# Mutating a minibinder against a phage protein

The target is a phage protein with this sequence: MNPNELMDKLDMCIAALTKGNIQLKTLGLKKAESERVYRIALAKKIFSLKMDKVQVSLIRDLSRGDQEISRLRLERDIANNDYYVCKSSMENIKVEIEILRSKLVWLRNELGIS

The starting minibinder is: MSLKELEKRLRQLKLRYQIITRQHFLYFILSASGEGSGSMSPEEIANVLSSLQDEKEEVRKAMLRVEEEISEAKRRQ

Co-folded model of the target and the binder:
């Protein structure tokens, strides 16, 4: 791979990180909101079960198994997945940038010596 | 369909969703140049992104339907 090709790949990776950082912020906000919605709904369900005099030992199972709570938990899991896939992919781009930088240093030294 | 089979199907859908999400991100970063990449034009990249987004939404809907079926099965027990 020649130096111009390495520089082009590096530029693409830097652009991808910039775009990915914006996406990561958006997904982080969606993740936080989905967690908040789930936690509020779960707390309301637990309070409702307590008001209905449900046996304390059953409250955890009944609240966690509630259809709406289960749906919100899945929504939170989906938002978490979107966030961590983006974050993991950006870490991979950072590793590729370091590899490309190392290749450029090697080529600069090779050309400077020969 | 048994509760065990429904839970297995949900796990399989979650894995498919993760794969599609990774593919979508790969094309998302290819679009960063604005000029296309390799053999793909910007229009071709945008079409793939749109198709992957549609598939993500279909799998998301399927996960929600299976979750509802799991909840119904648990109420019958």
């Amino acid at each position: 791979m020649n130096p111009n090709e390495l520089m082009d790949k590096l530029d693409m990776c830097i652009a991808a990180l910039t775009k990915g950082n914006i996406q990561l912020k958006t997904l982080g906000l969606k993740k936080a909101e989905s967690e908040r919605v789930y936690r509020i709904a779960l707390a309301k369900k637990i309070f409702s079960l307590k008001m209905d005099k449900v046996q304390v030992s059953l409250i955890r199972d009944l609240s966690r198994g509630d259809q709406e709570i289960s749906r919100l938990r899945l929504e939170r899991d989906i938002a978490n997945n979107d966030y961590y896939v983006c974050k993991s992919s950006m870490e991979n781009i950072k590793v590729e940038i370091e590899i490309l930088r190392s290749k450029l240093v090697w080529l600069r030294n090779e050309l400077g010596i020969s | 369909m048994s509760l065990k089979e429904l839970e297995k199907r949900l796990r399989q859908l979650k894995l498919r969703y993760q794969i599609i999400t990774r593919q979508h991100f790969l094309y998302f970063i290819l679009s960063a140049s604005g000029e296309g990449s390799g053999s793909m034009s910007p229009e071709e990249i945008a079409n793939v992104l749109s198709s992957l987004q549609d598939e993500k939404e279909e799998v998301r809907k399927a996960m929600l339907r299976v979750e509802e079926e799991i909840s119904e099965a648990k109420r019958r027990q």

All structures and binding outcomes here are computed predictions, not measurements.

## p.Leu64Ala

What does p.Leu64Ala do to the binder's affinity? It lowers predicted affinity sharply. Leu64, in the binder's second helix, rests against target Leu74 and Glu75, whereas alanine only grazes Leu74. Other contacts shift too, but the lost hydrophobic bulk is the likely cause. The starting sequence remains the working design, on which mutants are built.

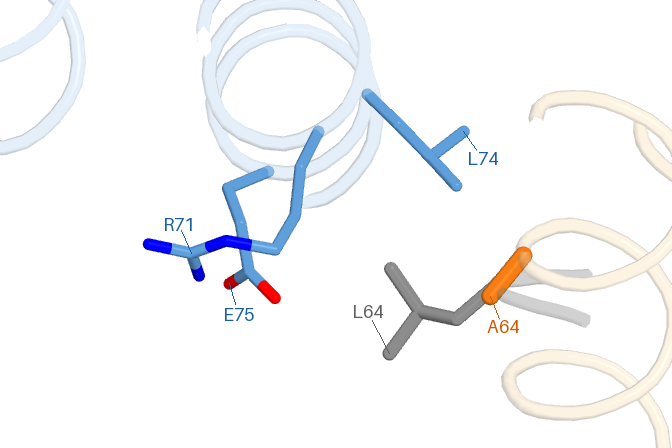
Binder p.Leu64Ala near target Arg71, Leu74 and Glu75, with the old side chain gray, the new one orange and the target's residues blue. Throughout, dashed lines are the polar contacts of just the one model drawn; some don't hold up in repeat predictions, and the text doesn't count them.

## p.Arg60His + p.Leu64Tyr

Is it true that p.Arg60His + p.Leu64Tyr would leave binding unaffected? No, predicted binding drops. Histidine keeps Arg60's contact with target Ile78 but loses its salt bridge to target Glu75. Tyrosine hydrogen-bonds to that glutamate and lies against target Arg71 and Leu74, apparently without compensating. Either mutation could be responsible, and neither is kept.

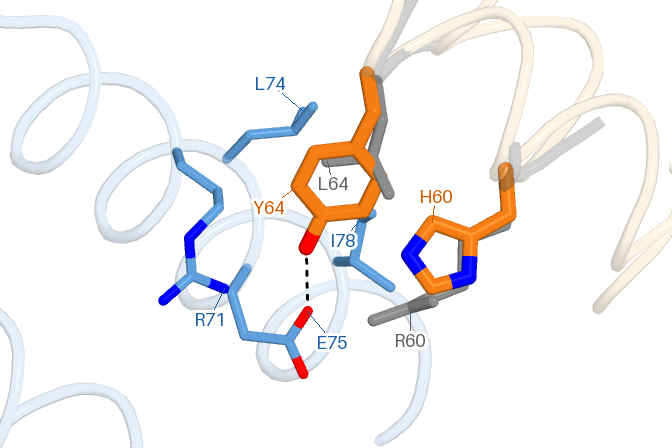
Binder p.Arg60His + p.Leu64Tyr with target Arg71, Leu74, Glu75 and Ile78.

## p.Ser31Trp

Suppose p.Ser31Trp is introduced: what happens to binding? It is predicted to weaken greatly. Ser31, in the binder's first helix, hydrogen-bonds to target Lys19. Tryptophan finds no lasting partner, and binder Phe28 loses touch with target Gln23. The site seems to suit a small polar side chain, and serine stays.

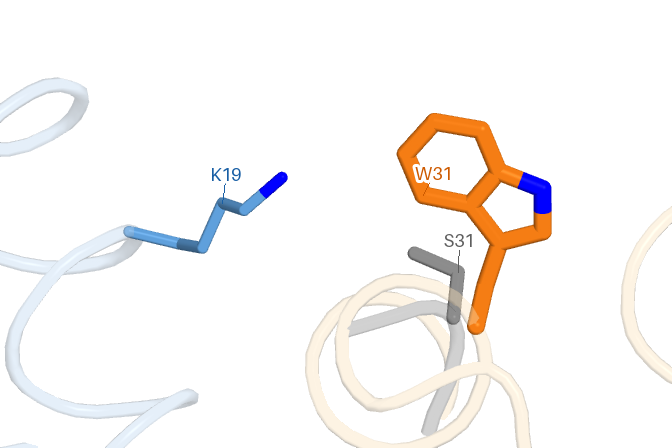
Binder p.Ser31Trp beside target Lys19.

## p.Gln18Phe + p.Lys56Glu

Would p.Gln18Phe + p.Lys56Glu be preferred over the working design? No, the working design is predicted to bind far better. Binder Gln18 only brushes target Asn81 and Val85, as binder Lys56 does target Asp82. The mutant cannot be placed reliably, so repulsion from Asp82 and crowding by phenylalanine remain guesses.

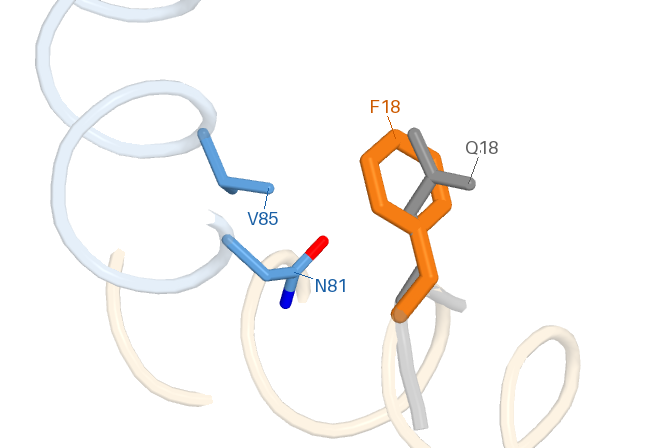
Binder p.Gln18Phe, laid onto the earlier pose, with target Asn81 and Val85.

## p.Ser71Val

What would you predict p.Ser71Val does to target engagement? Engagement is computed to be stronger. Both side chains meet target Gln67 from late in the second helix, but valine offers more nonpolar surface, which may seat this end better. Binder Glu68 gains a backbone hydrogen bond with that glutamine, although binder Arg75 loses its bond to it and binder Arg22 eases away from target Val85. This mutant becomes the working design.

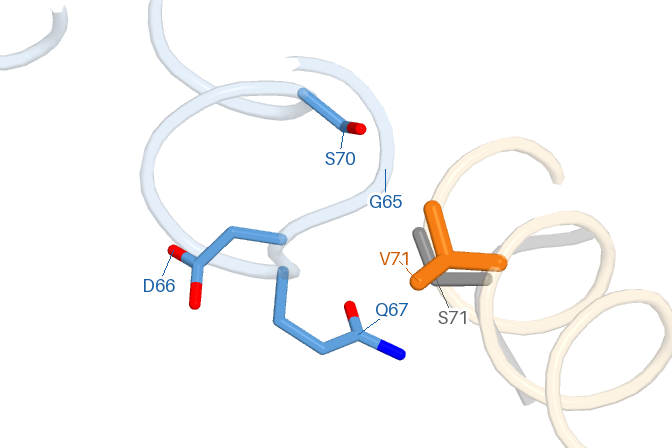
Binder p.Ser71Val with target Gly65, Asp66, Gln67 and Ser70.

## p.Glu68Ser

What does p.Glu68Ser do to affinity? Nothing meaningful; predicted affinity holds steady. Serine keeps the backbone hydrogen bond with target Gln67 and also bonds to it through its side chain. An exposed hydrogen bond competes with water, which may explain why it adds so little. The working design is unchanged.

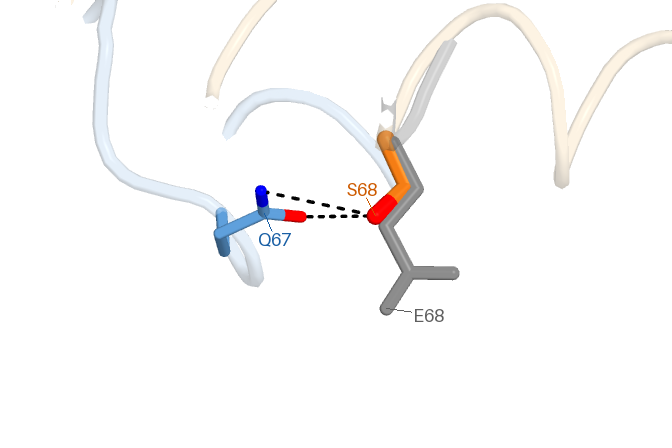
Binder p.Glu68Ser beside target Gln67.

## p.Ile29Met + p.Lys56Trp

Would p.Ile29Met + p.Lys56Trp leave binding unaffected? No, modelled binding falls, and the pair is dropped. Methionine retains isoleucine's contacts with target Ala16 and Ile93 and adds target Gly20. However, binder Lys56 forms a salt bridge with target Asp82 in the working design, which tryptophan cannot do. The bridge from binder Arg60 to target Glu75 also disappears, so lost charge pairing is a plausible cause.

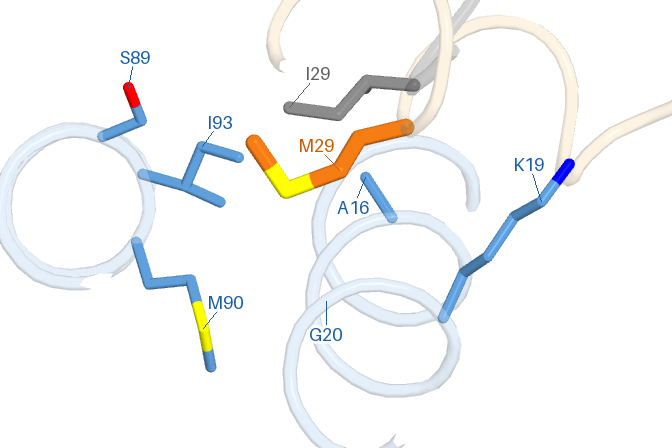
Binder p.Ile29Met among target residues including Ala16, Gly20 and Ile93.

## p.Gly36Arg

Suppose the binder carries p.Gly36Arg: how does binding respond? Little change is predicted. This loop position makes no persistent target contact as either residue, so the new charge presumably has nothing to pair with. Binder Ala32 loses contact with target Ala15 at no evident cost. Glycine stays.

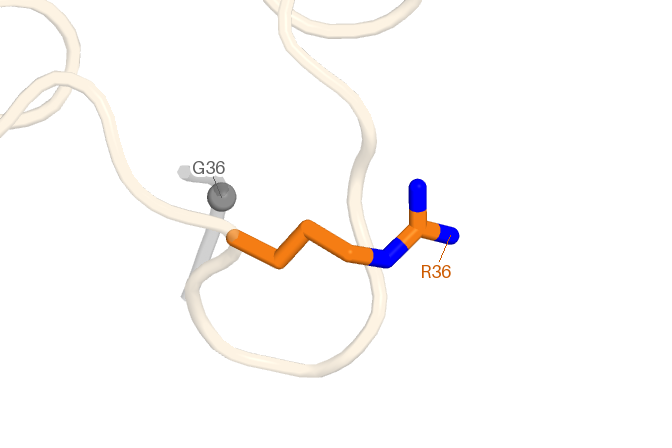
Binder p.Gly36Arg, with no target residue near enough to draw.

## p.Thr21Val

Would the p.Thr21Val mutant be preferred over the working design? No; neither is predicted to bind better. Threonine and valine have similar shapes, and both lean on target Val85 from the first helix, suggesting that shape matters more here than the hydroxyl. The bridge from binder Lys56 to target Asp82 is lost without a net penalty. Threonine is retained.

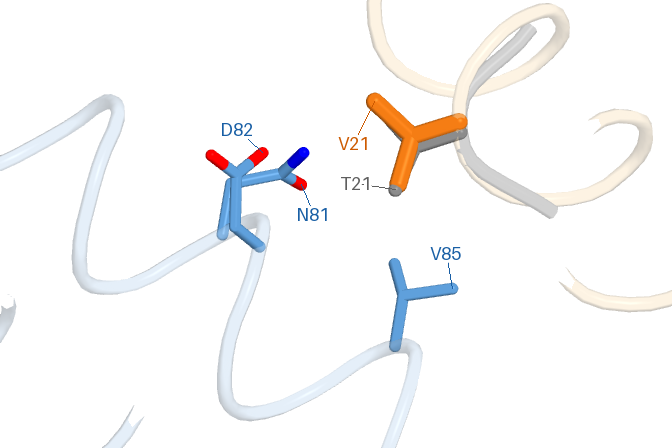
Binder p.Thr21Val with target Asn81, Asp82 and Val85.

## p.Thr21His + p.Arg22Met

What follows from p.Thr21His + p.Arg22Met for target engagement? Much weaker engagement is predicted, and the pair is discarded. In the working design, Thr21 sits against target Val85, while binder Arg22 skims target Val85 and Ser89. Histidine may be too large for its spot, but the mutant has no dependable placement, so contacts cannot explain the result.

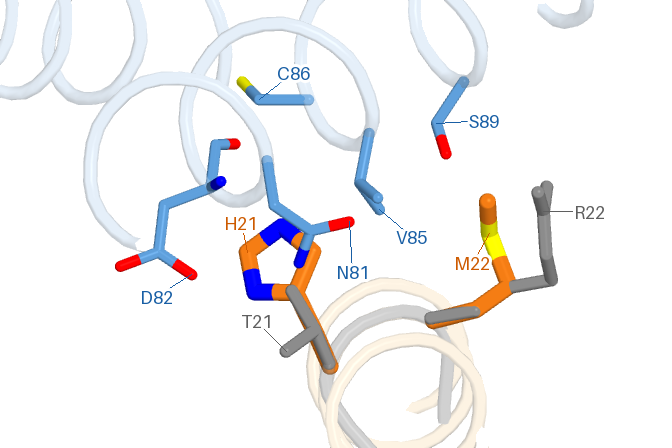
Binder p.Thr21His + p.Arg22Met, laid onto the earlier pose, with target Asn81, Asp82, Val85, Cys86 and Ser89.

## p.Tyr17Phe

What does p.Tyr17Phe do to affinity? It lowers predicted affinity. The ring, on the first helix, still lies against target Ile78, Asn81 and Asp82, but without the hydroxyl it cannot hydrogen-bond to Asp82. With the other contacts preserved, that bond is the likely difference, and tyrosine stays.

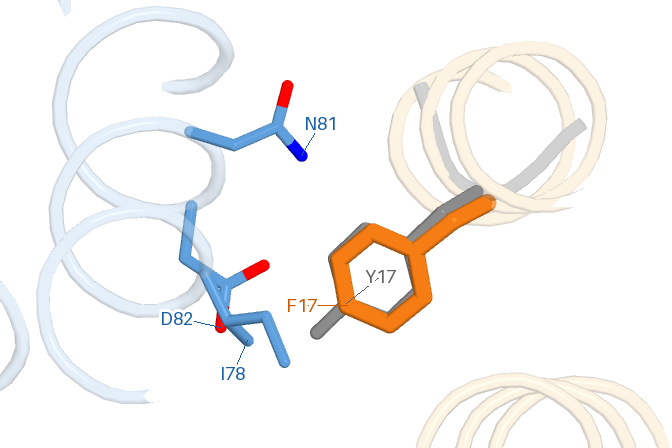
Binder p.Tyr17Phe with target Ile78, Asn81 and Asp82.

## p.Phe25Glu + p.Glu67Arg

Is it true that p.Phe25Glu + p.Glu67Arg would leave binding as it is? No, predicted binding drops, and the binder docks differently. Binder Phe25 covers target Gly20, Cys86 and Ser89, whereas glutamate ends up against target Ile14. Binder Glu67 lies along target Ser70 and Leu74, while arginine finds no stable contact. A charge probably suits the ring's site poorly, though the two effects cannot be separated. Neither mutation is kept.

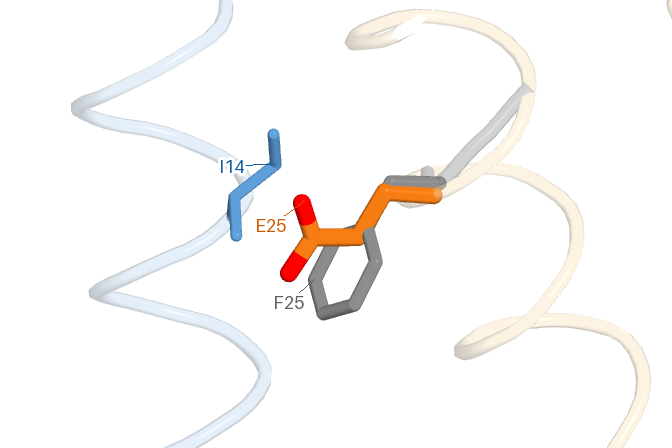
Binder p.Phe25Glu near target Ile14, with the old binder laid onto the new pose.

## p.Phe28Leu + p.Met63Ala

Suppose p.Phe28Leu + p.Met63Ala is introduced: what becomes of binding? It is expected to weaken. Binder Phe28 presses against target Lys19 and Gln23, with a backbone hydrogen bond to Lys19, but leucine hardly reaches either. Alanine gives up methionine's contact with target Ile78. Both side chains shrink, so reduced packing probably explains the loss, and both originals stay.

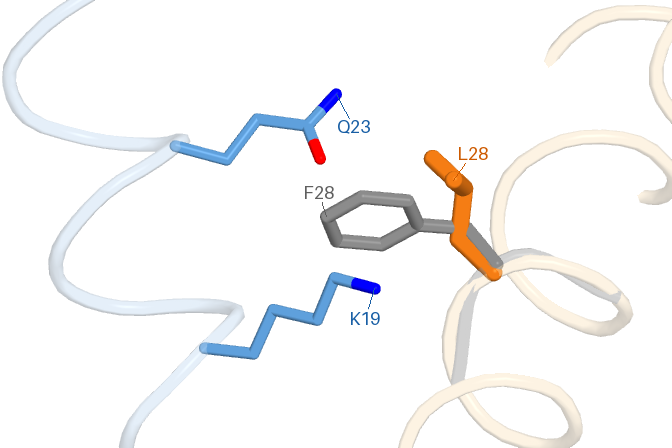
Binder p.Phe28Leu with target Lys19 and Gln23.

## p.Arg60Tyr

Would p.Arg60Tyr be preferred for engaging the target? No, the working design binds far better in the prediction. Tyrosine touches target Ile78 but replaces the salt bridge to target Glu75 with a hydrogen bond. Binder Lys56 also loses its bridge to target Asp82, and binder Leu64 parts from target Leu74, so the cost may be spread along the second helix.

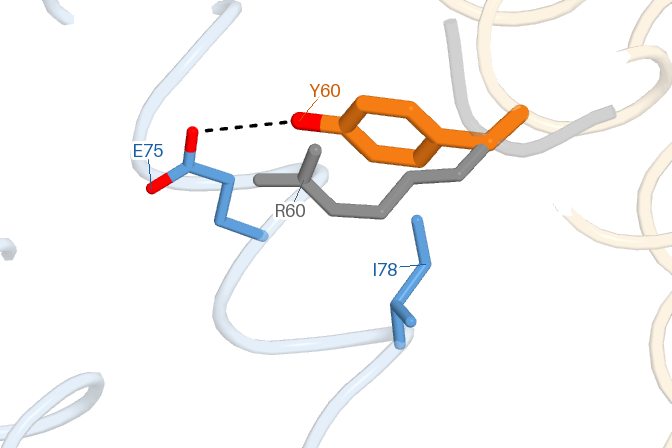
Binder p.Arg60Tyr with target Glu75 and Ile78.

## p.Lys56Met + p.Glu68Arg

Can you predict the consequence of p.Lys56Met + p.Glu68Arg? Computed engagement is weaker, and the pair is set aside. Arginine preserves the backbone hydrogen bond with target Gln67, while uncharged methionine loses lysine's salt bridge to target Asp82. That loss is a candidate explanation, but p.Thr21Val sheds the same bridge harmlessly, so the arginine may contribute.

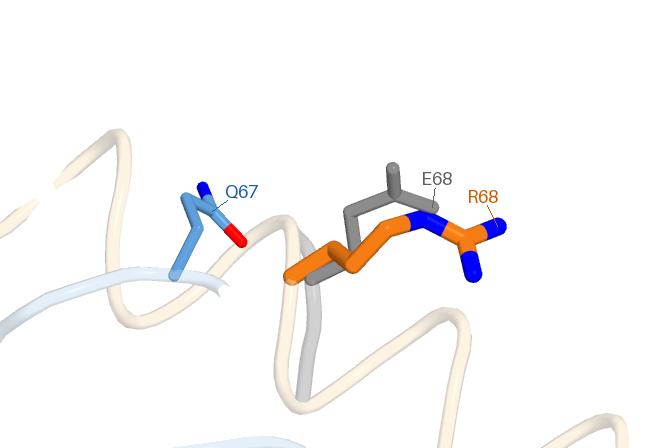
Binder p.Glu68Arg beside target Gln67.

## p.Gln18His + p.Glu68Ser

What does p.Gln18His + p.Glu68Ser do to affinity? It raises predicted affinity, and both mutations join Val71 in the working design. Histidine maintains the hydrogen bond that binder Gln18 by now makes to target Asn81. Serine adds its side-chain bond to target Gln67, and binder Arg22 settles back against target Val85. Since p.Glu68Ser alone is neutral, the gain seems to need histidine, by itself or together with serine.

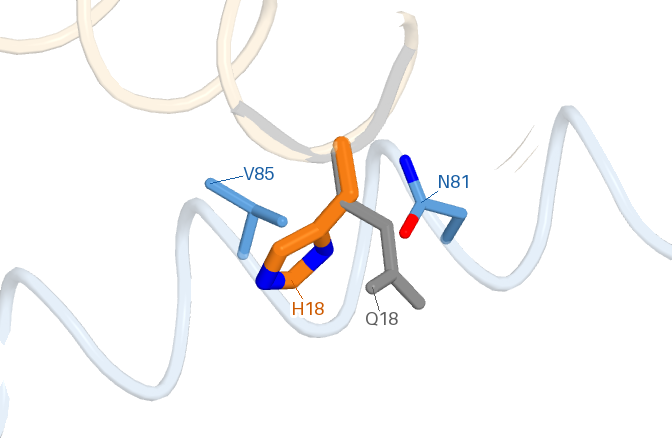
Binder p.Gln18His with target Asn81 and Val85.

## p.Arg22Ala

Would p.Arg22Ala leave binding unaffected? No, predicted binding declines. Arginine lies against target Val85, which alanine scarcely reaches. The long hydrocarbon stem of a charged residue can cover a nonpolar neighbor, and that is probably its role here. Arginine stays.

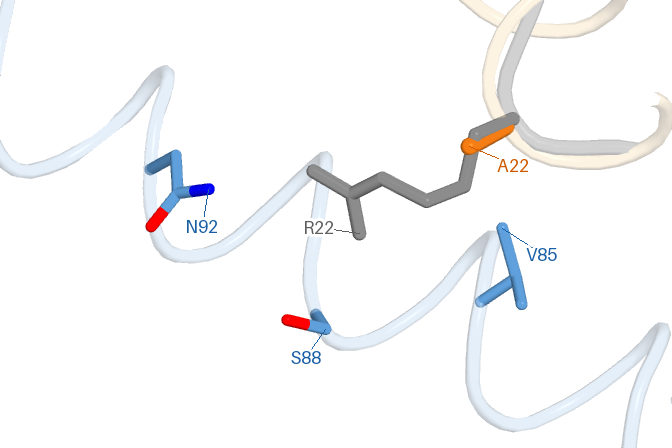
Binder p.Arg22Ala with target Val85, Ser88 and Asn92.

## p.Arg60Asp

Suppose p.Arg60Asp is introduced: what happens to binding? It is predicted to weaken severely, and the mutation is rejected. Arginine pairs with target Glu75 and rests on target Ile78. A short, negative aspartate would plausibly repel the first and miss the second, though the mutant yields no trustworthy arrangement to confirm this.

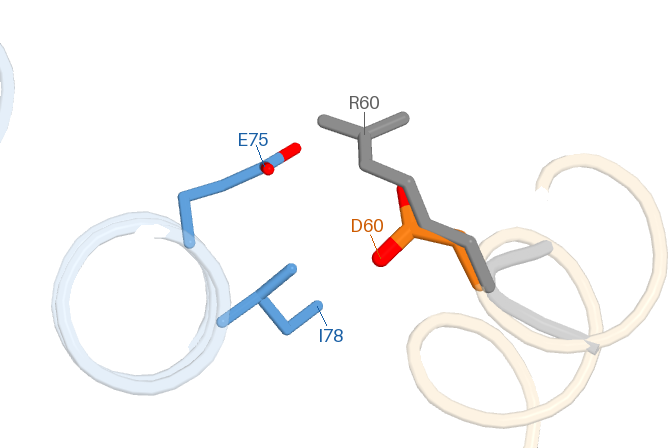
Binder p.Arg60Asp, laid onto the earlier pose, with target Glu75 and Ile78.

## p.Arg60Tyr alongside binder His18 and Ser68

Would p.Arg60Tyr be preferred over the present working design? No; neither is predicted to bind better, so arginine stays. Tyrosine again trades the salt bridge for a hydrogen bond to target Glu75, and lies against both Glu75 and target Ile78. Binder Tyr17 loses contact with target Asn81, but binder Lys56 and Leu64 keep their partners. That may be why a mutation so costly in the earlier background is tolerated here.

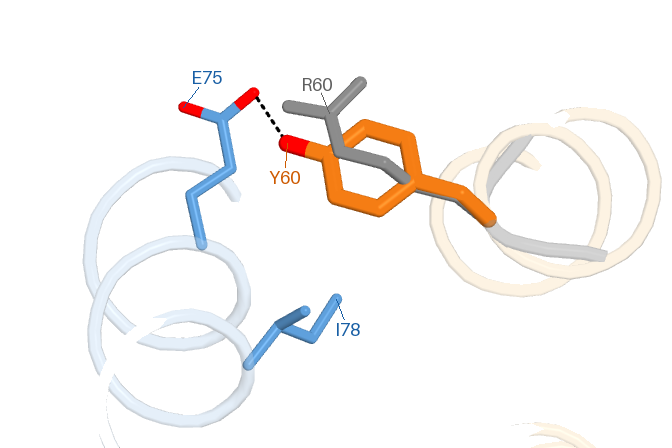
Binder p.Arg60Tyr beside target Glu75 and Ile78.

## What this target wants from a binder

The best design carries p.Gln18His + p.Glu68Ser + p.Ser71Val and is predicted to bind far better than the start, with a confidently modelled interface.

Its sequence is: MSLKELEKRLRQLKLRYHIITRQHFLYFILSASGEGSGSMSPEEIANVLSSLQDEKEEVRKAMLRVESEIVEAKRRQ

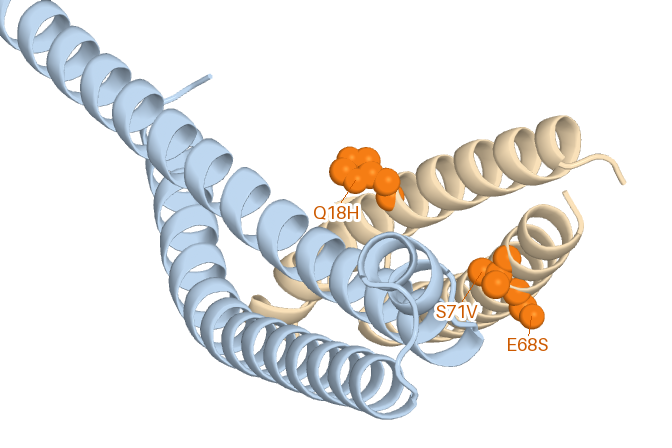
The final complex, with the target pale blue, the binder pale orange and the side chains that differ from the start as orange spheres.

On the binder's first helix, the predictions favor Tyr17, whose hydroxyl reaches target Asp82, and His18 facing target Asn81. Target Val85 suits a compact threonine or valine at binder position 21 and a long side chain at 22. Small, polar Ser31 suits target Lys19. The binder's aromatic Phe25 and Phe28 also appear valuable, though that evidence comes from paired mutations.

On the second helix, they favor hydrophobic bulk at 64 against target Leu74, and possibly at 63 against target Ile78. Binder Lys56 and Arg60 complement target Asp82 and Glu75, although tyrosine can serve at 60 in one background. Around target Gln67, binder Val71 helps, while Ser68 is neutral alone and favorable in combination with His18.

The predictions argue against trimming the side chains that cover the target's nonpolar residues, putting a bulky ring at binder position 31, or facing the target's acidic residues with more negative charge. Adding a charge at loop position 36, away from the target, brings no predicted benefit.